Fitting a nanobody to a Bacillus F5/8 type C domain

How does a binder grip a surface of strands and loops where aromatic rings lie among small polar side chains and backbone groups? The rings offer packing, but polar groups that lose contact with water need new hydrogen-bond partners. The target posing this problem is an F5/8 type C domain-containing protein from Bacillus sp. FJAT-27231. All structures and outcomes here are computed predictions, with nothing measured in a laboratory.

Target sequence: MTNGTWVNPQISSASYSDSYRGDPISNGQFIGWNAKSQYGWITLNFTEPQTFDSVKISAYGQPASSETYTLYKDGGIKIGQSTQMVSEAGSAFVIPVTSGTYSSLTIYVSVGVGQSWAEIQQVLLGFNN

Starting nanobody: QVQLQESGGGLVQAGGSLRLSCAKSGRTLRIFIMGWFRQAPGKEREFVAAIVFSDGSTNYADSVKGRFTILRDKGMNTAYLQMNSLEPEDTAVYYCAALLVSSSGKTYYLFWGQGTQVTVSS

In silico complex, binder last:
């Protein structure tokens, strides 16, 4: 596990390509999102700007699959990308990003062949030693 | 004041080609991501293809890889879906969706087109 300080940021709103579950935001916090597809995007708009150099994602693969996460800051500018093997029981992984203070994070998810859905359970922001 | 205008649908024989376009109107907001979805009768809407305008990255549903190509125009207002080697199973209403962003980069808006019918006869 990485040795970092992690924050579950306050989210003012979200937008996304599609969603199998209802609203991914509850009480101003991200509570999970299923894209209803192998491919999708979700934008999390922070209530206050957040400073971070790393994003920790918890996700499920059904079945286990290679998944690519591409991260964008305000304005749609790419700040990081990672490809991870994601298990059926769930996987958590840290994606290094260009350090900065940002008002939003967009996650573009691509899952491997044969899987129907991209599913993210948690998104944390922080610094990884 | 911002609208997405889809065009290019129609009736085509199997093996044929069509090119769909989705154009953003209005002088405000920039396209960040534009995608195509389709819905056949009695089925749930499914992802077809998407392009990230800032870096040109594309993704395709497995069922259309090698046959469909998503492109953006240089003016950054329009995406195209070139559909080749069409099959009857591609028959659906095709919807474009665009994630737009303000000039400051801080506010996002999701818009959907009205849909355009594609019918592929055998």
């Amino acid at each position: 596990m990485t040795n970092g300080t992690w924050v579950n940021p306050q989210i003012s709103s979200a937008s996304y390509s599609d969603s199998y579950r209802g609203d991914p935001i509850s009480n101003g916090q991200f509570i999970g999102w299923n894209a209803k597809s192998q491919y999708g995007w979700i934008t999390l708009n922070f209530t206050e700007p957040q400073t971070f150099d790393s994003v920790k994602i918890s996700a499920y693969g059904q079945p286990a699959s290679s998944e690519t996460y591409t991260l964008y800051k305000d304005g749609g500018i790419k700040i990081g990308q990672s490809t991870q093997m994601v298990s059926e029981a769930g996987s958590a992984f840290v994606i290094p990003v260009t350090s900065g203070t940002y008002s939003s994070l967009t996650i573009y998810v691509s899952v491997g062949v044969g899987q129907s859905w991209a599913e993210i359970q948690q998104v944390l922001l922080g610094f990884n030693n | 004041q911002v609208q997405l205008q889809e065009s290019g649908g129609g009736l085509v024989q199997a093996g044929g080609s069509l090119r769909l376009s989705c154009a953003k109107s209005g002088r405000t907001l920039r396209i960040f991501i534009m995608g195509w979805f389709r819905q056949a009768p009695g089925k749930e809407r499914e992802f077809v293809a998407a392009i990230v305008f800032s870096d040109g990255s594309t993704n395709y549903a497995d069922s259309v890889k090698g046959r469909f190509t998503i492109l953006r125009d240089k003016g950054m207002n329009t995406a195209y879906l070139q559909m080749n080697s069409l099959e009857p199973e591609d028959t659906a209403v095709y919807y474009c969706a665009a994630l737009l962003v303000s000039s400051s980069g801080k506010t996002y808006y999701l818009f959907w087109g009205q849909g355009t019918q594609v019918t592929v006869s055998s």

Numbering runs sequentially along each chain, without an antibody scheme. Target residues are always marked as such, and all others belong to the nanobody. Each variant is made from and compared with the parent, the best design so far.

Problem. In CDR3, Gly105 forms a backbone hydrogen bond with target Gly75, and Lys106 grazes target Asn45 and Ser103. What does Gly105Asn + Lys106Asn do?

Solution. The modelled interface deteriorates sharply, leaving no reliable pose. Two neighboring changes may reshape the loop, but neither can be blamed alone.

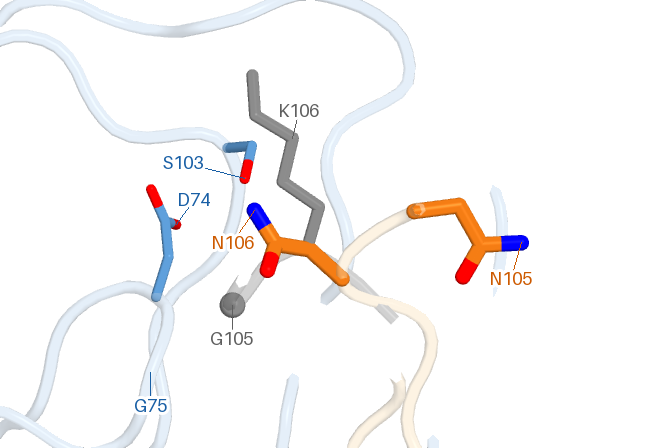
Gly105Asn + Lys106Asn near target Asp74, Gly75 and Ser103, with old side chains gray, new ones orange and target residues blue. Here and below, any dashes link polar atoms that lie close in one sampled model; only those that persist from model to model count as bonds in the text.

Problem. Ser57 in CDR2 brushes target Tyr72, while Leu99 in CDR3 packs against target Trp41. How does Ser57Ile + Leu99Asn fare?

Solution. A large deterioration follows, and the model cannot place the nanobody confidently. A polar amide is plausibly a poor substitute for leucine against an indole ring.

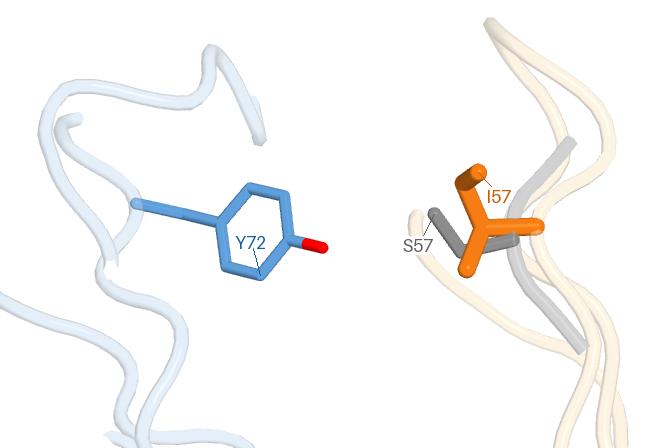
Ser57Ile, laid onto the parent's pose, near target Tyr72.

Problem. Gly105 bonds to target Gly75, and Leu110 in CDR3 lightly touches target Tyr16 and Trp41. What follows from Gly105Pro + Leu110Trp?

Solution. The modelled interface deteriorates greatly, with no dependable pose. Proline may constrain the loop, or tryptophan may be too bulky.

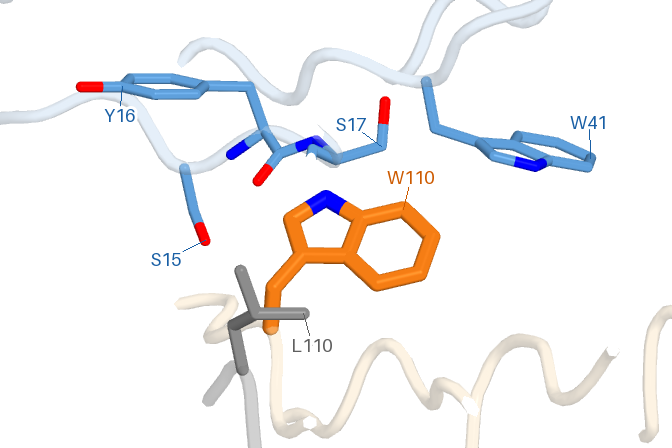
Leu110Trp near target Ser15, Tyr16, Ser17 and Trp41.

Problem. Phe32 in CDR1 rests on target Tyr72, Gly76 and Thr106, and Ala50 in CDR2 on target Tyr108. What about Phe32Asp + Ala50Leu?

Solution. Again the modelled interface deteriorates sharply, and its geometry is uncertain. Aspartate probably cannot replace the ring's broad packing, and leucine may crowd its surroundings.

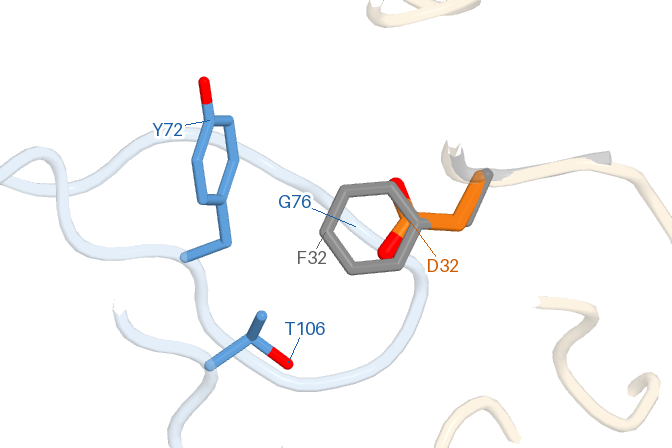
Phe32Asp, laid onto the parent's pose, near target Tyr72, Gly76 and Thr106.

Problem. In CDR3, Val101 grazes target Gly75. Nanobody Tyr108 packs against target Thr43 and hydrogen-bonds to target Ser104 and the backbone of target Lys73 and Gly75. How does Val101Ser + Tyr108Thr compare?

Solution. The modelled interface deteriorates, and no trustworthy pose emerges. Threonine, which branches close to the backbone, may fit poorly at 108, though the pair does not isolate it.

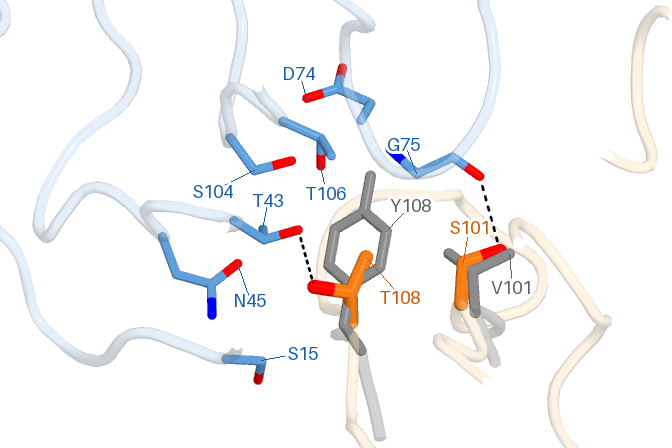
Val101Ser + Tyr108Thr near target Thr43, Asn45, Gly75 and Ser104.

Problem. Leu110 makes only glancing contact with target Tyr16 and Trp41. What does Leu110Asn do?

Solution. The modelled interface improves, and this variant becomes the parent. Asn110 packs against target Ser15 and Tyr16 and hydrogen-bonds to target Trp41 and the backbone of target Tyr16. An amide, able to donate and accept, seems to satisfy polar groups that leucine cannot. This apparently outweighs small losses elsewhere, including the bond from Asp55 to target Tyr72.

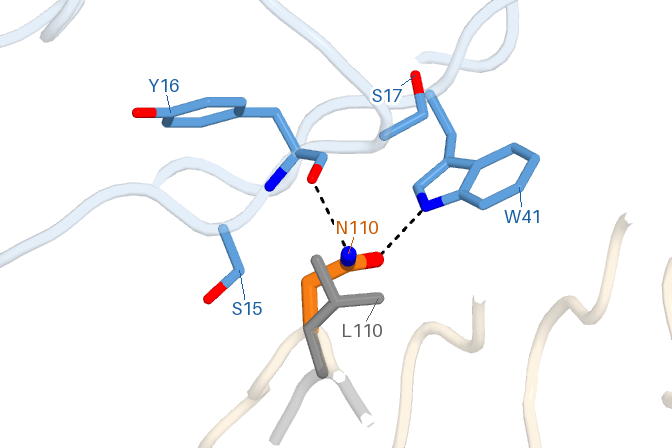
Leu110Asn near target Ser15, Tyr16, Ser17 and Trp41.

Problem. Ile33 in CDR1 packs against target Trp41, and Asn110 bonds to target Tyr16 and Trp41. What happens with Ile33Leu + Asn110Asp?

Solution. The modelled interface deteriorates badly, without a credible pose. Both swaps preserve size, but aspartate trades a hydrogen-bond donor for a charge and leucine branches differently. Either could matter.

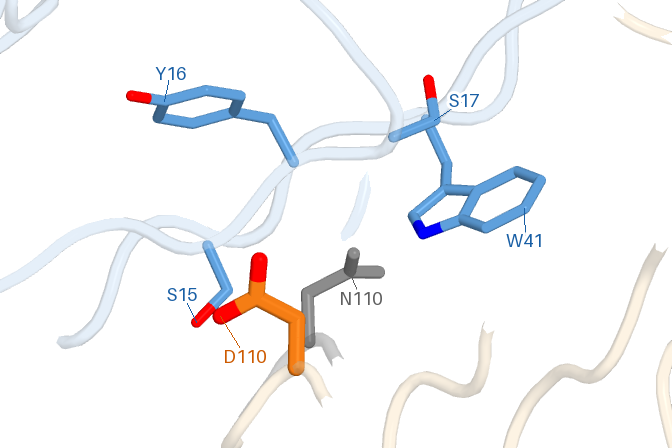
Asn110Asp near target Ser15, Tyr16, Ser17 and Trp41.

Problem. In CDR2, Val52 packs against target Tyr72, which Asp55 just reaches. How does Val52Ala + Asp55Glu fare?

Solution. The deterioration is large, and the nanobody's placement becomes unreliable. Trimming valine may uncover the target's ring, although the longer acid could also contribute.

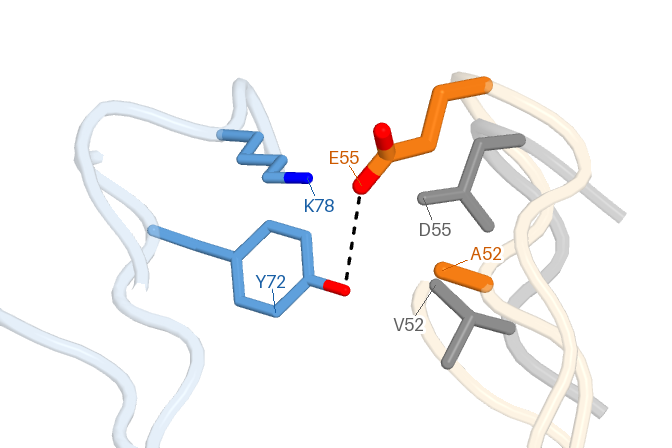
Val52Ala + Asp55Glu near target Tyr72 and Lys78.

Problem. Phe32 covers target Tyr72, Gly76 and Thr106, while Gly35 in CDR1 lies just within reach of target Trp41. What does Phe32Arg + Gly35Ala bring?

Solution. The modelled interface deteriorates steeply and has no settled pose. Flexible, charged arginine may replace the ring poorly, and alanine may add bulk where space is scarce.

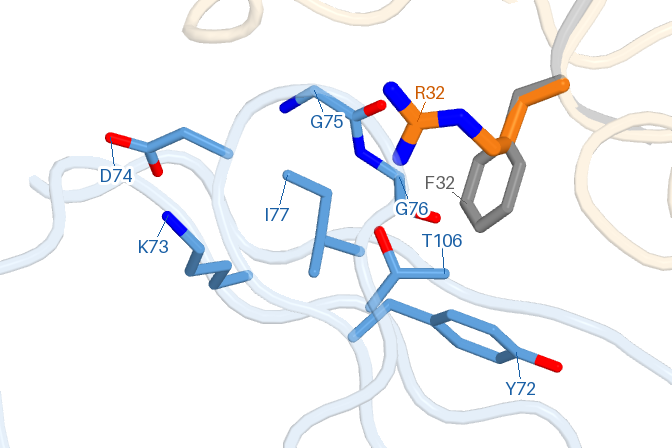
Phe32Arg, laid onto the parent's pose, near target Tyr72, Gly76 and Thr106.

Problem. Phe32 has the same partners. Nanobody Tyr108 now packs against target Thr43 and Ser104 and bonds to target Ser15 and the backbone of target Lys73, Gly75 and Gly76. What about Phe32Thr + Tyr108Phe?

Solution. The modelled interface deteriorates. Thr32 makes no lasting contact. Phe108 still packs and keeps its backbone bond to target Ser15, but without the hydroxyl the other bonds disappear. Lost packing at 32 is a plausible cause, though the effects cannot be separated.

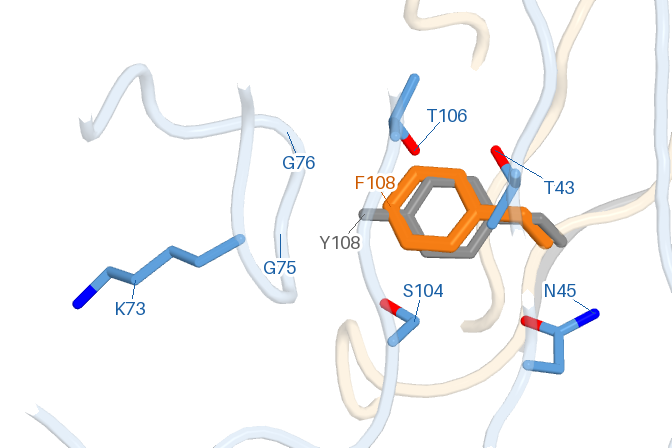
Tyr108Phe near target Thr43, Lys73, Gly75, Gly76 and Ser104.

Problem. Neither Ser57 nor Val101 touches the target steadily in this parent. What does Ser57Lys + Val101Ser do?

Solution. This pair improves the modelled interface and is carried forward. Lys57 packs against target Tyr108, Ser101 has no steady contact, and the backbone of nanobody Tyr108 gains a bond to target Asn45. Lysine's long carbon chain may help by reaching the ring, but neither change is tested alone.

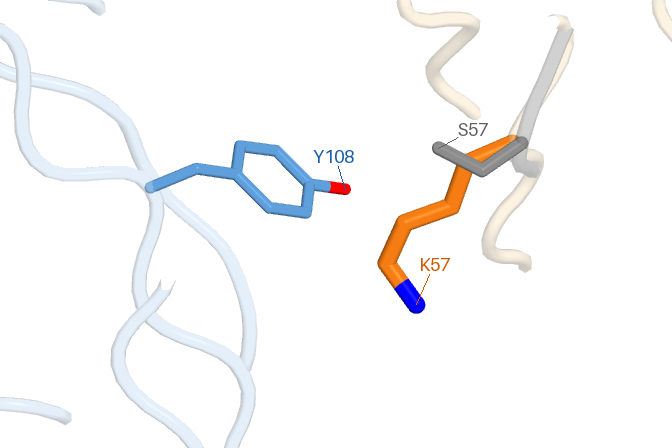
Ser57Lys near target Tyr108.

Problem. Met34 in CDR1 grazes target Trp41, and Tyr109 in CDR3 grazes target Ser15. How does Met34Val + Tyr109Gln compare?

Solution. The modelled interface improves, giving a new parent. Both new residues remain marginal contacts. A backbone bond to target Ser15 shifts from nanobody Tyr108 to Asn110, and Glu44 stops packing against target Lys36. These contacts do not explain the gain.

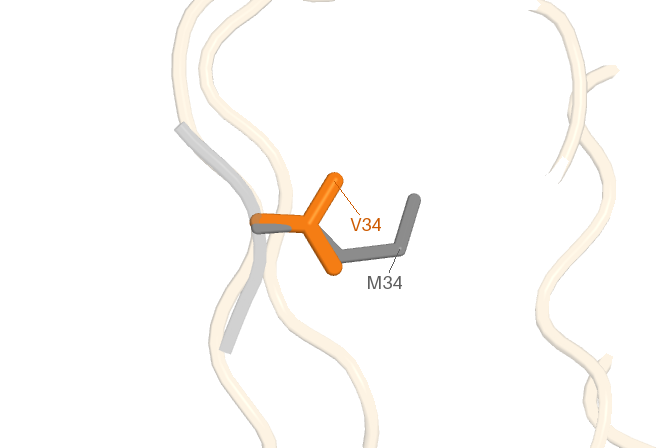
Met34Val, with no target residue close enough to be drawn.

Problem. Gly35 makes only faint contact with target Trp41. What does Gly35Ala do by itself?

Solution. One methyl group makes the modelled interface deteriorate sharply. Ala35 packs against target Trp41, but framework Phe37 loses that ring, and Asn110 no longer packs against target Ser15. The added bulk probably disturbs a close fit, so a new contact can cost more than it brings.

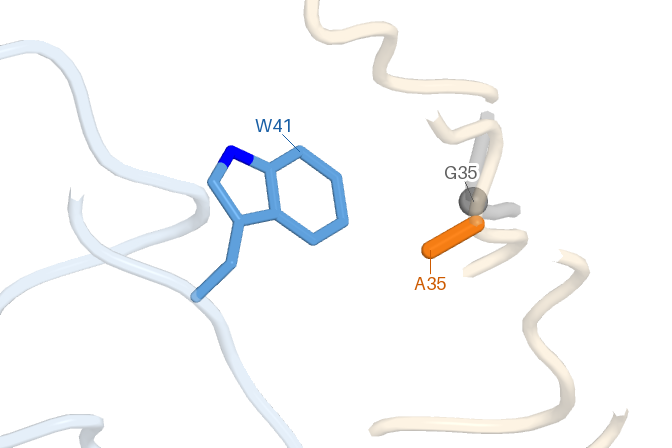
Gly35Ala beside target Trp41.

Problem. Gly105 bonds to target Gly75. Nanobody Tyr108 packs against target Thr43 and Gly75, bonds to the backbone of target Gly75 and Gly76, and bonds through its own backbone to target Asn45. What follows from Gly105Asn + Tyr108Ser?

Solution. The modelled interface improves, and both changes enter the parent. Asn105 merely brushes target Ser103. Ser108 retains the contacts with target Thr43 and Asn45, while Phe32 and Ser101 now pack against target Gly75. Removing the large ring may let these neighbors settle closer, although the credit belongs to the pair. Gly105Asn also appears in an earlier unsuccessful pair, so context matters.

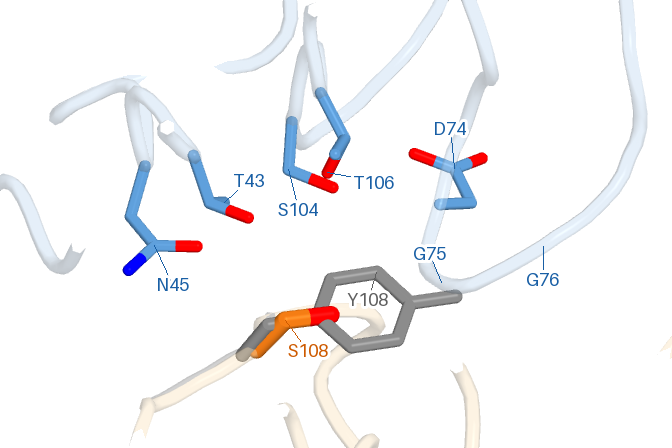
Tyr108Ser near target Thr43, Asn45, Gly75 and Gly76.

Problem. Ile33 rests on target Trp41, while Ser108 packs against target Thr43 and bonds through its backbone to target Asn45. How does Ile33Tyr + Ser108Thr fare?

Solution. The modelled interface deteriorates greatly, with no convincing pose. Tyrosine may overcrowd the target's tryptophan. Threonine at 108 again accompanies a loss, but once more alongside another change.

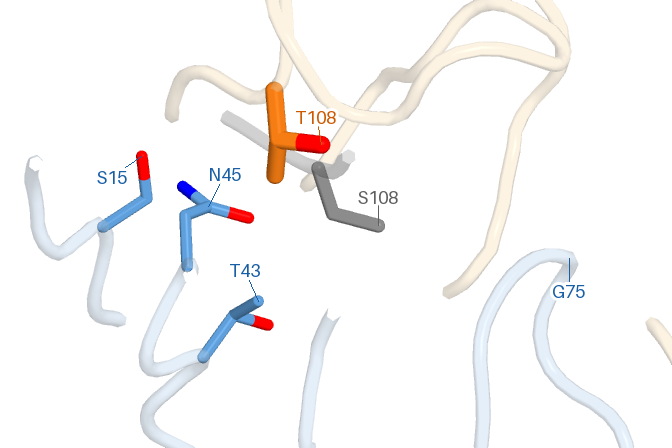
Ser108Thr near target Ser15, Thr43, Asn45 and Gly75.

Problem. Gly35 skims target Trp41, and Lys106 now packs against target Asp74 and bonds through its backbone to target Ser104. What does Gly35Tyr + Lys106Leu do?

Solution. A large deterioration of the modelled interface results. Tyr35 packs against target Ser17 and Trp41, but Phe37 again loses the tryptophan, suggesting the same crowding as with alanine. Leu106 loses both of the lysine's contacts and only grazes target Ser103, which may add to the cost.

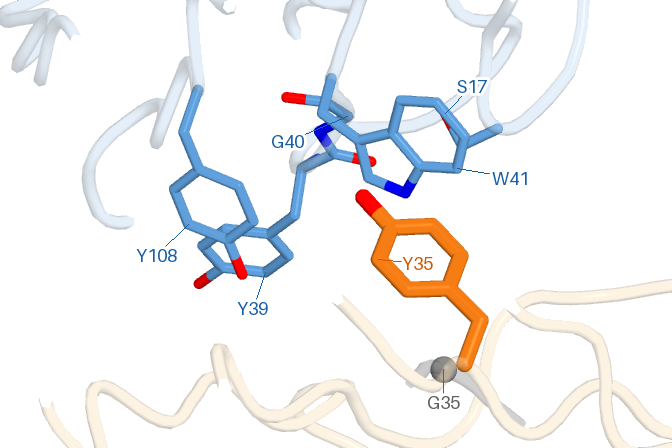
Gly35Tyr near target Ser17, Tyr39, Trp41 and Tyr108.

Problem. Asn59 in CDR2 packs against target Tyr39 and Tyr108 and hydrogen-bonds to the latter. Asn110 engages target Ser15, Tyr16 and Trp41. What happens with Asn59Asp + Asn110Asp?

Solution. The modelled interface deteriorates sharply. Asp59 preserves its contacts, whereas Asp110 keeps only those with target Ser15. Losing the amide's bonds at 110 is a likely cause, though placing two new charges at the interface may also hurt.

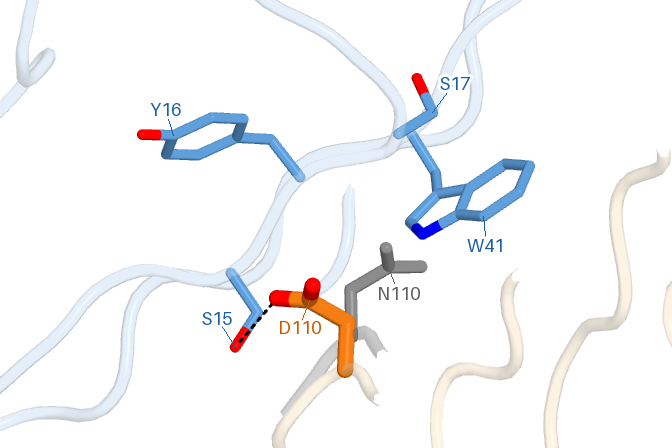
Asn110Asp near target Ser15, Tyr16, Ser17 and Trp41.

The best design overall carries Met34Val + Ser57Lys + Val101Ser + Gly105Asn + Tyr108Ser + Tyr109Gln + Leu110Asn. Its modelled interface is confident and greatly improved over the start.

Final nanobody: QVQLQESGGGLVQAGGSLRLSCAKSGRTLRIFIVGWFRQAPGKEREFVAAIVFSDGKTNYADSVKGRFTILRDKGMNTAYLQMNSLEPEDTAVYYCAALLSSSSNKTSQNFWGQGTQVTVSS

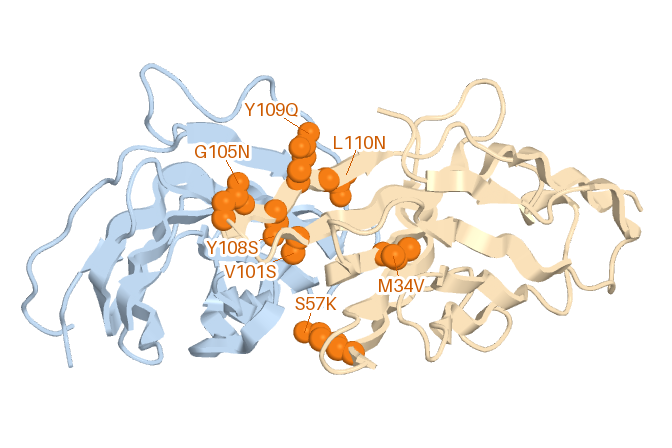
The whole final complex, with the target pale blue, the nanobody pale orange and side chains that differ from the start as orange spheres.

For this target, the predictions favor close nonpolar packing on its exposed rings. Ile33, Phe37, Ala50 and Leu99 surround target Trp41, with glycine at 35 leaving room. Phe32 and Val52 cover target Tyr72, and Phe47 meets target Tyr39. Asn59 and the long side chain of Lys57 engage target Tyr108.

Around these rings, the predictions favor well-matched polar groups. A neutral amide at 110 bonds to target Tyr16 and Trp41. Small Ser108, introduced with Asn105, sits against target Thr43 and Asn45. Ser101 and Ser54 bond to the backbone of target Gly75 and Gly76 respectively, Lys106 lies against target Asp74, and framework Arg45 forms a salt bridge with target Asp18.

The clearest thing to avoid is added bulk at 35. On the weaker evidence of paired changes, the predictions also disfavor losing the ring at 32, replacing Ile33 or Lys106, and introducing threonine at 108 or aspartate at 110.